Client: My target is an Asp23/Gls24 family envelope stress response protein from Gemella, and my binder is a nanobody.

Target sequence: MENKKLGTVEINPHALTVIANIATTEVEGVSKLLGKKIYSKGVDLEFSGEELIIDVYCNLKSGFSVTKVARKIQENVKNSIFNMTEINTKSVNVNILGIDF

Starting design: EVQLLESGGGEVQPGGSLRLSCAASGFTGKILLSSWYRQAPGKQREWVSVIARNGGIAYAESVKGRFTISRDNAKNTLYLQMSSLRAEDTAVYYCAKLVKDGGDYLEYWGQGTLVTVKP

Modelled complex:
């Protein structure tokens, strides 16, 4: 009874990928997030020291400016992460894989 | 010592309700996010809900309107009120917390509590 089992500690927090996913899909013009990697649902994270680097992979809807939507994704992901966690994001890399009509 | 302990799982009929709890202790850092995840047999673990330090809340689409996340900061306890339960809600439910401790960001996980929705 003395040695309660601790849960696991993980280096790449799942909660941050969830926030980034939501923040990306909230942007007008985003169709869907795409992920074929085992651990990714269209969002990859990496910490470089205390600096957070985020990659998102998505399709856009037709009729939207790719450049403007990508900038809004970067902004919304960075702001959402900061507003919820106070973590500053060094970069958000937006990878647009296609256009959904 | 950091501990997350889920409780409140059990068997329930379709349409029923359960309240899960996650008692937290031993944290020396700042808890940034508190989350629920679940894992059904043979499936990947999936996110269910999150509540942020500042009170922001989000839900997975599959549980919106049926599940409510909440917390009692005085008791260091996270809750998940589940209602209108369905067979597909059967899973082990885990709480997790993202913590900043010094210069490190760490995600702690509990051991899980089983919820079974009987057909």
């Amino acid at each position: 009874m003395e040695n309660k089992k601790l849960g696991t500690v993980e280096i790449n927090p799942h909660a941050l990928t969830v926030i980034a996913n939501i923040a990306t899909t909230e942007v007008e013009g985003v169709s869907k997030l795409l992920g074929k990697k085992i651990y990714s649902k269209g969002v990859d994270l990496e910490f470089s020291g205390e600096e957070l680097i985020i990659d998102v992979y998505c399709n856009l809807k037709s009729g939207f400016s790719v450049t403007k939507v990508a900038r809004k994704i970067q902004e919304n992901v960075k702001n959402s992460i900061f507003n919820m966690t106070e973590i500053n994001t060094k970069s958000v890399n937006v990878n647009i894989l296609g256009i959904d009509f | 010592e950091v501990q997350l302990l889920e409780s409140g799982g059990g068997e329930v009929q379709p349409g029923g309700s359960l309240r899960l709890s996650c008692a937290a202790s031993g944290f020396t850092g700042k808890i940034l996010l508190s989350s629920w995840y679940r894992q059904a047999p043979g499936k990947q673990r999936e996110w269910v809900s999150v509540i942020a330090r500042n009170g922001g809340i989000a839900y997975a689409e599959s549980v919106k309107g049926r599940f409510t996340i909440s917390r009692d900061n005085a008791k260091n306890t996270l809750y998940l009120q589940m209602s209108s339960l369905r067979a597909e809600d059967t899973a082990v439910y885990y709480c997790a917390k993202l913590v900043k401790d010094g210069g490190d960001y760490l995600e702690y996980w509990g051991q899980g509590t089983l919820v079974t929705v009987k057909p």

How does the nanobody sit?

Consultant: The structures and binding effects I describe are all computed predictions, not laboratory measurements. Numbering runs sequentially along each chain, without an antibody scheme.

In CDR1, L33 lies against target A15, I19, M84 and T85, while L32 meets target T85 and I87. In CDR2, A52 touches target M84, and N54 hydrogen-bonds to the backbone of target N83. In CDR3, L98 rests on target P13 and L16, Y105 lies against target F47 and I87, and E107 hydrogen-bonds to target E10, H14 and A15. The framework joins in, with Y37 and W109 against target H14, and W47 against target V18 and I22.

Client: With that as the template, what does the nanobody mutation Y105→D do?

Consultant: This variant is expected to be a much weaker binder. Tyrosine covers hydrophobic target F47 and I87, whereas with aspartate the nanobody cannot be placed reliably. A short, charged side chain is probably a poor substitute for the ring.

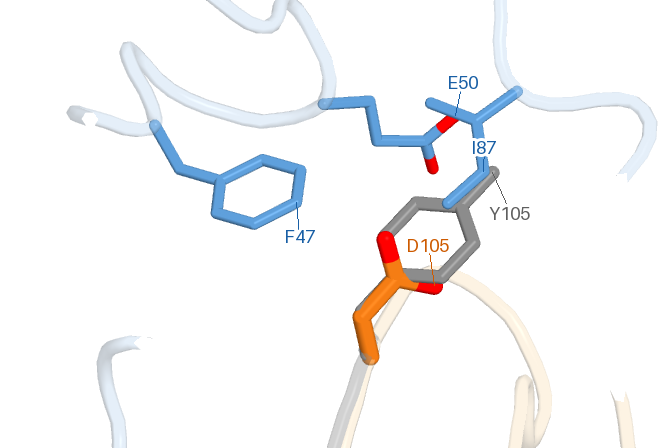
Y105→D overlaid on the template's pose, with the old side chain gray, the new one orange, and target F47, E50 and I87 blue. Only one of the repeated predictions is pictured each time, with dashes for its possible hydrogen bonds; a bond that most other predictions lack is treated as absent in the text.

Client: What about L33→I with L106→I?

Consultant: Predicted binding is about the same. I33 keeps target A15, I19 and T85 but loses M84, and I106 gives up leucine's contact with target V9. Both swaps preserve size and hydrophobicity, which may be why the pair is tolerated. Neither is carried forward.

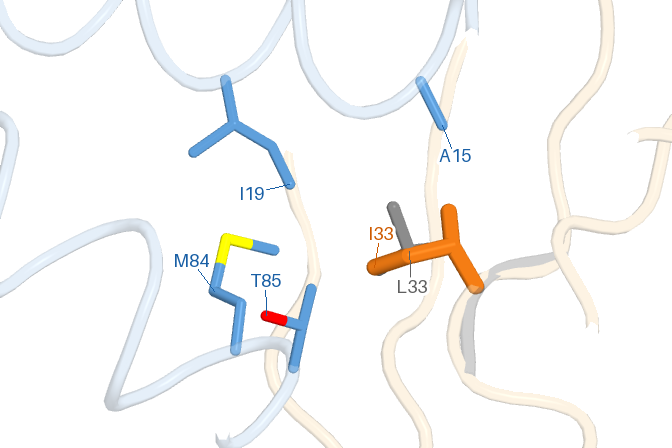
L33→I, with the template overlaid on the variant's pose, beside target A15, I19, M84 and T85.

Client: And L106→Y?

Consultant: It is expected to be a comparable binder. Position 106 trades target V9 for K5. Nanobody D104 also reaches target K5, and framework R45 and Y94 meet target M1. These added contacts near the target's chain end bring no evident benefit, so the template stays.

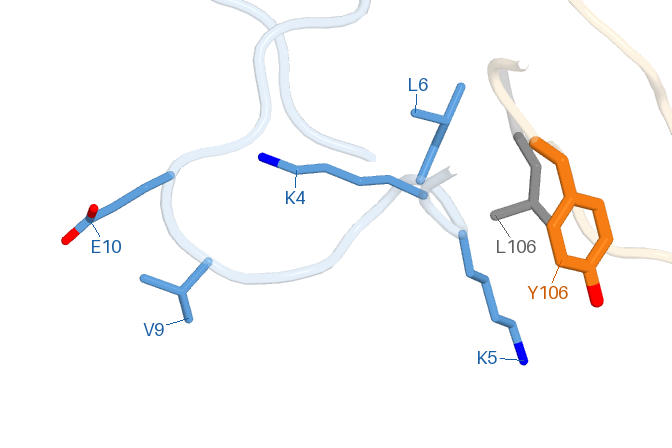
L106→Y near target K5, L6 and V9.

Client: How does A52→K with L98→T fare?

Consultant: The pair is expected to give a much weaker binder. In the template, A52 touches target M84 and L98 meets target P13 and L16, but the variant has no dependable placement. Either the long, charged lysine or the smaller, more polar threonine could disrupt these nonpolar contacts.

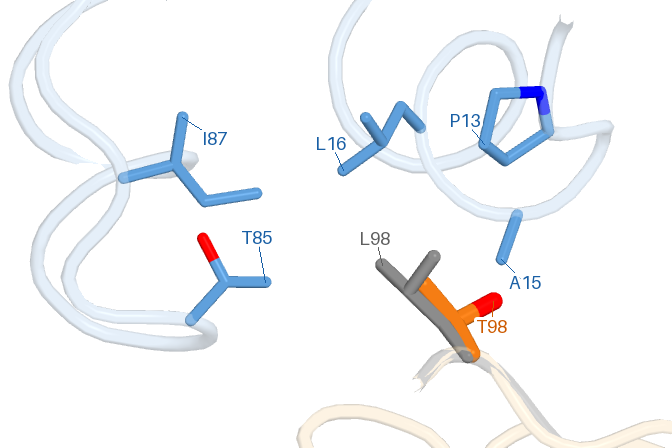
L98→T overlaid on the template's pose, near target P13, A15 and L16.

Client: What happens with L33→K and Y105→I?

Consultant: A much weaker binder is expected. How it would sit is uncertain. Lysine brings charge to the patch around target I19 and M84, while isoleucine removes the ring beside target F47. Both are plausible causes, and this variant cannot separate them.

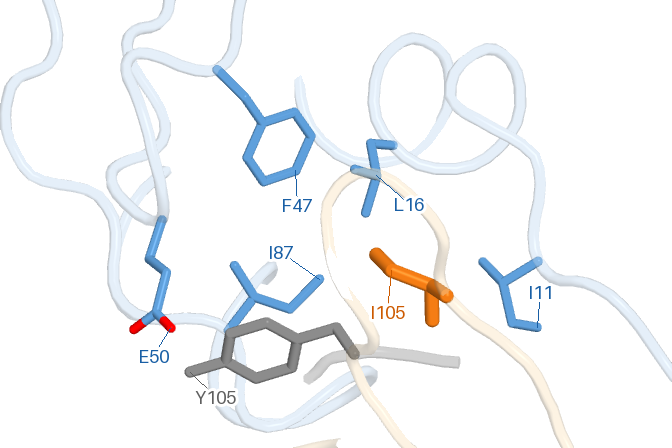
Y105→I near target F47, E50 and I87.

Client: And L33→H alone?

Consultant: This is also expected to be a much weaker binder. Leucine fits among target A15, I19, M84 and T85, and with histidine no convincing arrangement emerges. A flat, polar ring probably suits that largely nonpolar patch poorly.

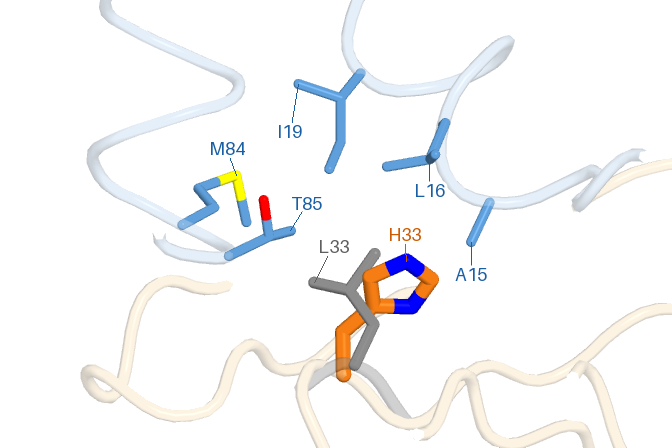
L33→H overlaid on the template's pose, among target A15, I19, M84 and T85.

Client: What does L98→G do?

Consultant: The variant is expected to be a weaker binder. Glycine removes the side chain that meets target P13 and L16, and the nanobody's position becomes uncertain. Lost hydrophobic contact and a looser CDR3 could both contribute.

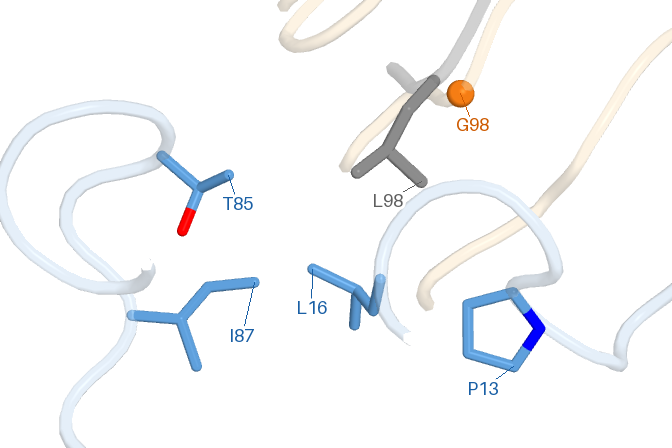
L98→G near target P13, L16, T85 and I87.

Client: What about G56→K?

Consultant: It is expected to be a stronger binder. Glycine in this CDR2 position only grazes target M84, while lysine rests against it, although nanobody L32 loses target T85. Lysine's hydrocarbon stem probably supplies useful surface for the methionine. This variant becomes the template.

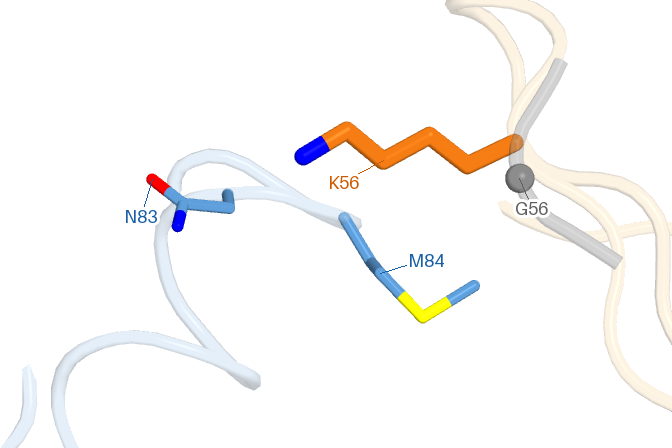
G56→K beside target N83 and M84.

Client: And A58→L on that template?

Consultant: Again, a stronger binder is expected. Alanine makes no consistent contact with the target, whereas leucine reaches target M84, joining nanobody L33, A52 and K56. The longer side chain probably helps bury the methionine. The template now carries K56 and L58.

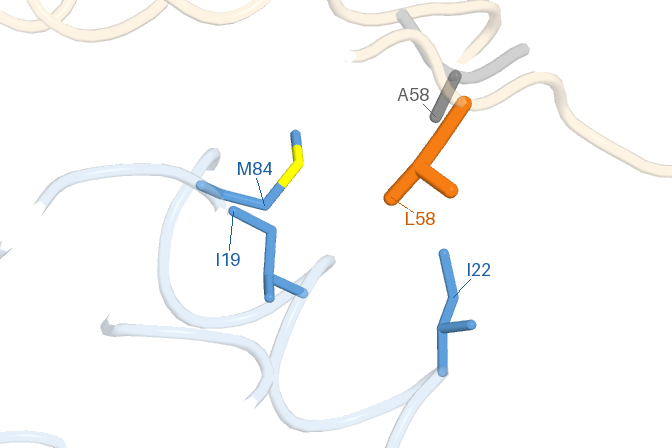
A58→L near target I19, I22 and M84.

Client: How does Y105→W compare?

Consultant: This one is expected to be a weaker binder. Tyrosine in the current template touches target F47, E50 and I87, and so does tryptophan. The contacts therefore don't explain the loss, though the larger ring may fit less comfortably.

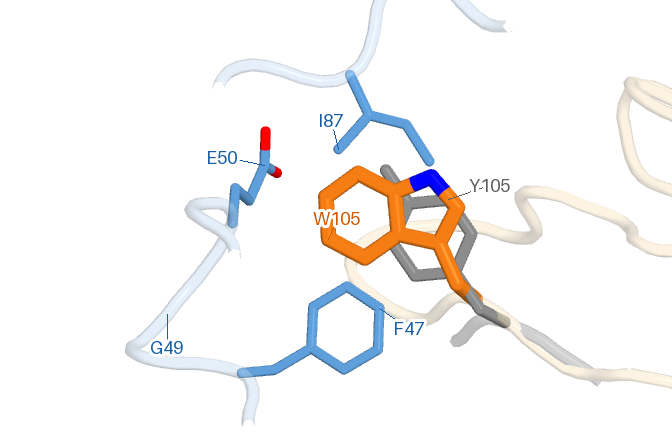
Y105→W beside target F47, E50 and I87.

Client: What about A52→V?

Consultant: It is expected to make a much weaker binder. Valine still touches target M84, but nanobody L33 loses target A15 and I19, and nanobody L32 loses target I87. Framework Y37 gains target V18 and framework R45 forms a salt bridge with target E10, without making up the difference. The branched side chain may crowd this spot and ease CDR1 away.

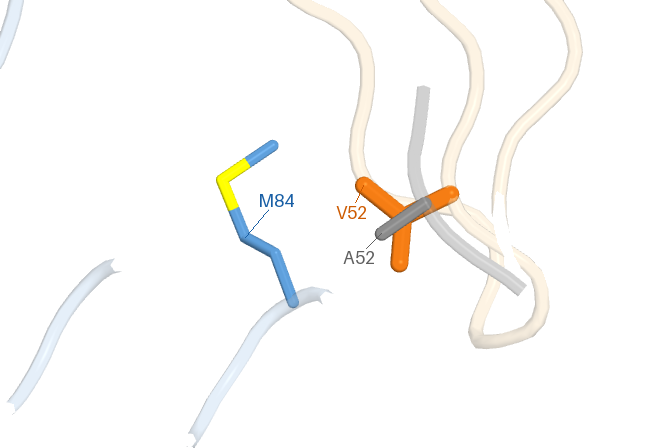
A52→V beside target M84.

Client: And K56→F together with Y105→H?

Consultant: That combination is expected to be a much weaker binder. The template has K56 on target M84 and Y105 on target F47, E50 and I87, while the variant cannot be positioned with confidence. Phenylalanine may be too bulky at 56, or histidine too polar at 105, but neither mutation is isolated.

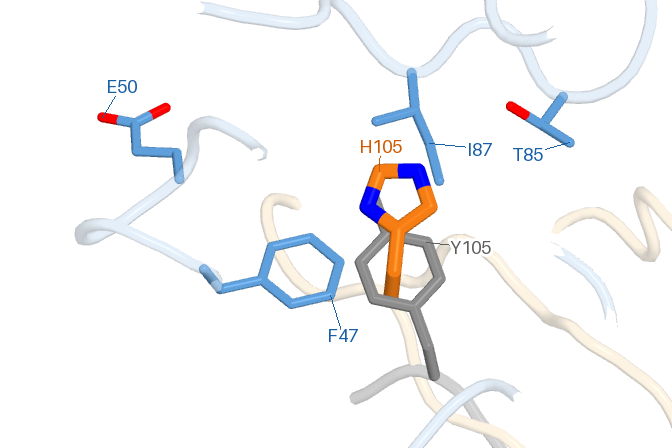
Y105→H near target F47, E50 and I87.

Client: What does E107→I do?

Consultant: The result is expected to be a much weaker binder. Glutamate lies against target P13 and H14, hydrogen-bonding to the H14 side chain and the backbone of H14 and A15. Isoleucine loses all this and touches only target E10, although nanobody L58 gains target I22. A carboxylate suits the exposed backbone NH groups at the start of a helix, which is probably its role here.

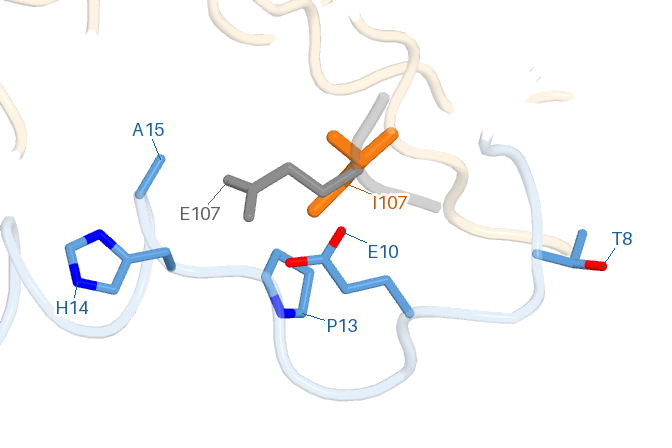
E107→I near target E10, P13, H14 and A15.

Client: How about L58→Y?

Consultant: A weaker binder is expected. Tyrosine keeps target M84 and adds I22, and nanobody L32 regains target T85. These gains don't account for the outcome, a reminder that touching more of the target need not mean fitting it better. L58 stays.

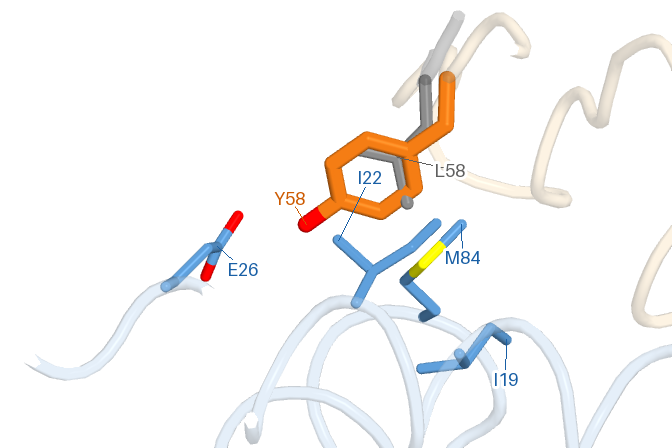
L58→Y near target I19, I22 and M84.

Client: And L32→Y?

Consultant: This variant is expected to be a weaker binder too. Leucine rests against target I87, whereas tyrosine loses that contact and merely brushes target M84 and T85. The long, rigid ring seems unable to settle where leucine does.

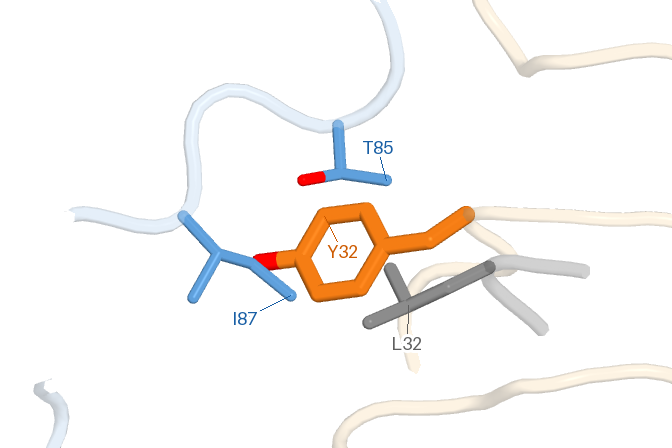
L32→Y near target T85 and I87.

Client: What happens with L33→F?

Consultant: It is expected to be a much weaker binder. Leucine's fit among target A15, I19, M84 and T85 gives way to an uncertain placement. Since phenylalanine is also hydrophobic, and the variant with isoleucine holds level, size and shape probably matter here as well as polarity.

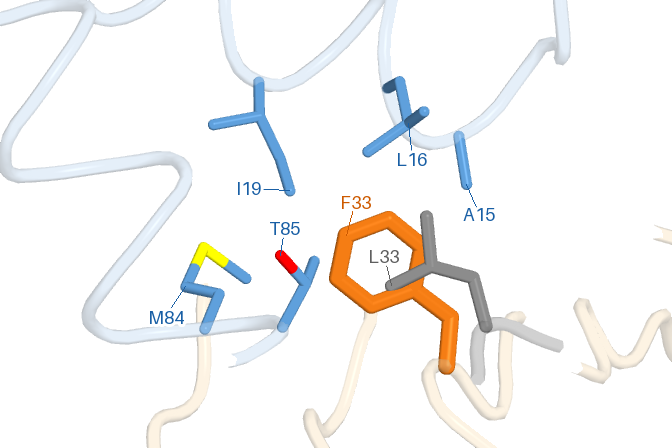
L33→F among target A15, I19, M84 and T85.

Client: What about D104→R with Y105→F?

Consultant: The pair is expected to give a stronger binder. Position 104 has no persistent target contact before or after, and phenylalanine keeps tyrosine's contacts with target F47, E50 and I87, so the contacts leave the gain unexplained. Dropping the hydroxyl may suit the hydrophobic patch, or reversing the charge may favor a loop near acidic target E50. Neither mutation can take the credit alone, and both enter the template.

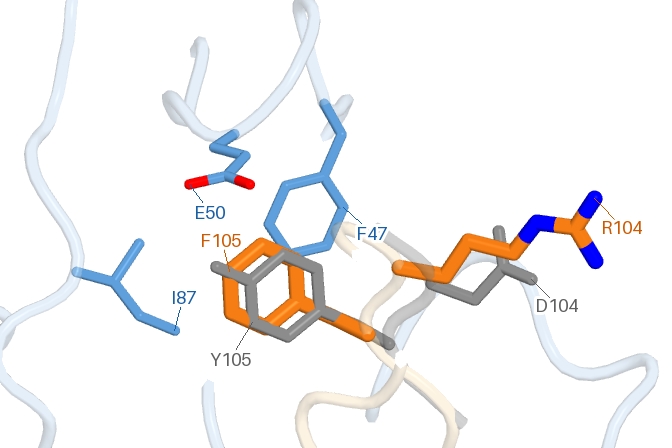
Y105→F and D104→R, with target F47, E50 and I87.

Client: And E107→P?

Consultant: A much weaker binder is expected. Proline loses glutamate's hydrogen bonds to target H14 and A15 and only skims target P13. The nanobody shifts, and its L33 loses target M84. As with isoleucine, the missing carboxylate is a likely cause, and proline may also distort the loop. E107 stays.

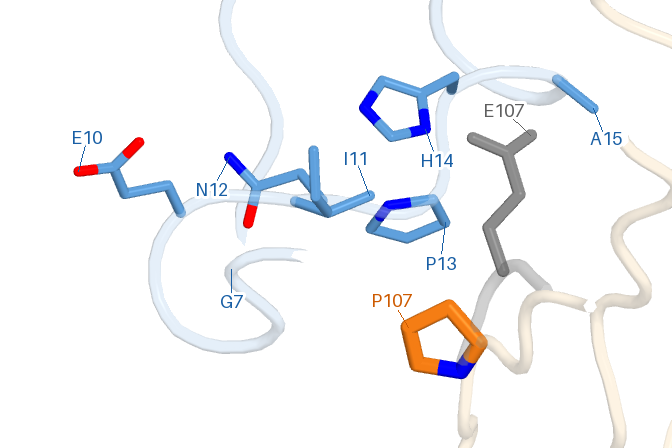
E107→P near target P13, H14 and A15.

Client: Which design ranks highest overall?

Consultant: The one carrying G56→K, A58→L, D104→R and Y105→F. It is expected to be a much stronger binder than the starting design, and its interface is modelled with confidence.

Final design: EVQLLESGGGEVQPGGSLRLSCAASGFTGKILLSSWYRQAPGKQREWVSVIARNGKILYAESVKGRFTISRDNAKNTLYLQMSSLRAEDTAVYYCAKLVKDGGRFLEYWGQGTLVTVKP

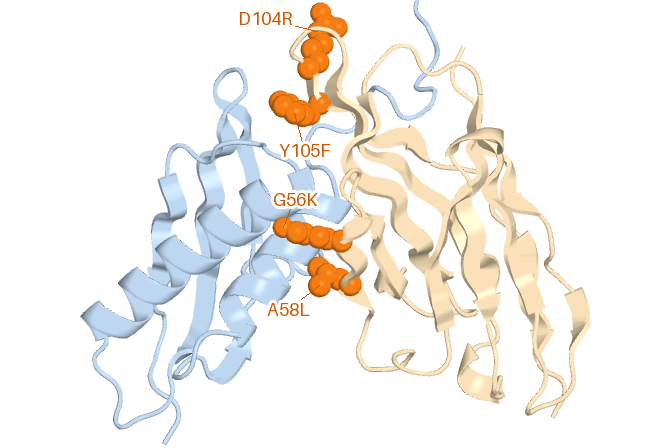
The whole final complex, with the target pale blue, the nanobody pale orange, and side chains that differ from the start as orange spheres.

Client: So what does this target want from a binder?

Consultant: The predictions favor closely fitted nonpolar contact around target M84 and the neighboring helix. On the nanobody, that means a leucine-sized aliphatic side chain at 33, a small alanine at 52, and side chains that reach the methionine at 56 and 58, here lysine and leucine. Leucines at 32 and 98 extend the contact to target I87 and L16.

They also favor a six-membered aromatic ring at nanobody 105 against target F47 and I87, with phenylalanine ranking best when paired with R104. The main polar anchor appears to be nanobody E107, whose carboxylate suits the helix start at target H14 and A15.

The predictions argue against rings at nanobody 32, 33 and 58, added bulk at 52, glycine at 98, aspartate or tryptophan at 105, and giving up the hydrogen bonds at 107. Extra size seems to pay where a small residue falls short of the target, and to cost where the fit is already close.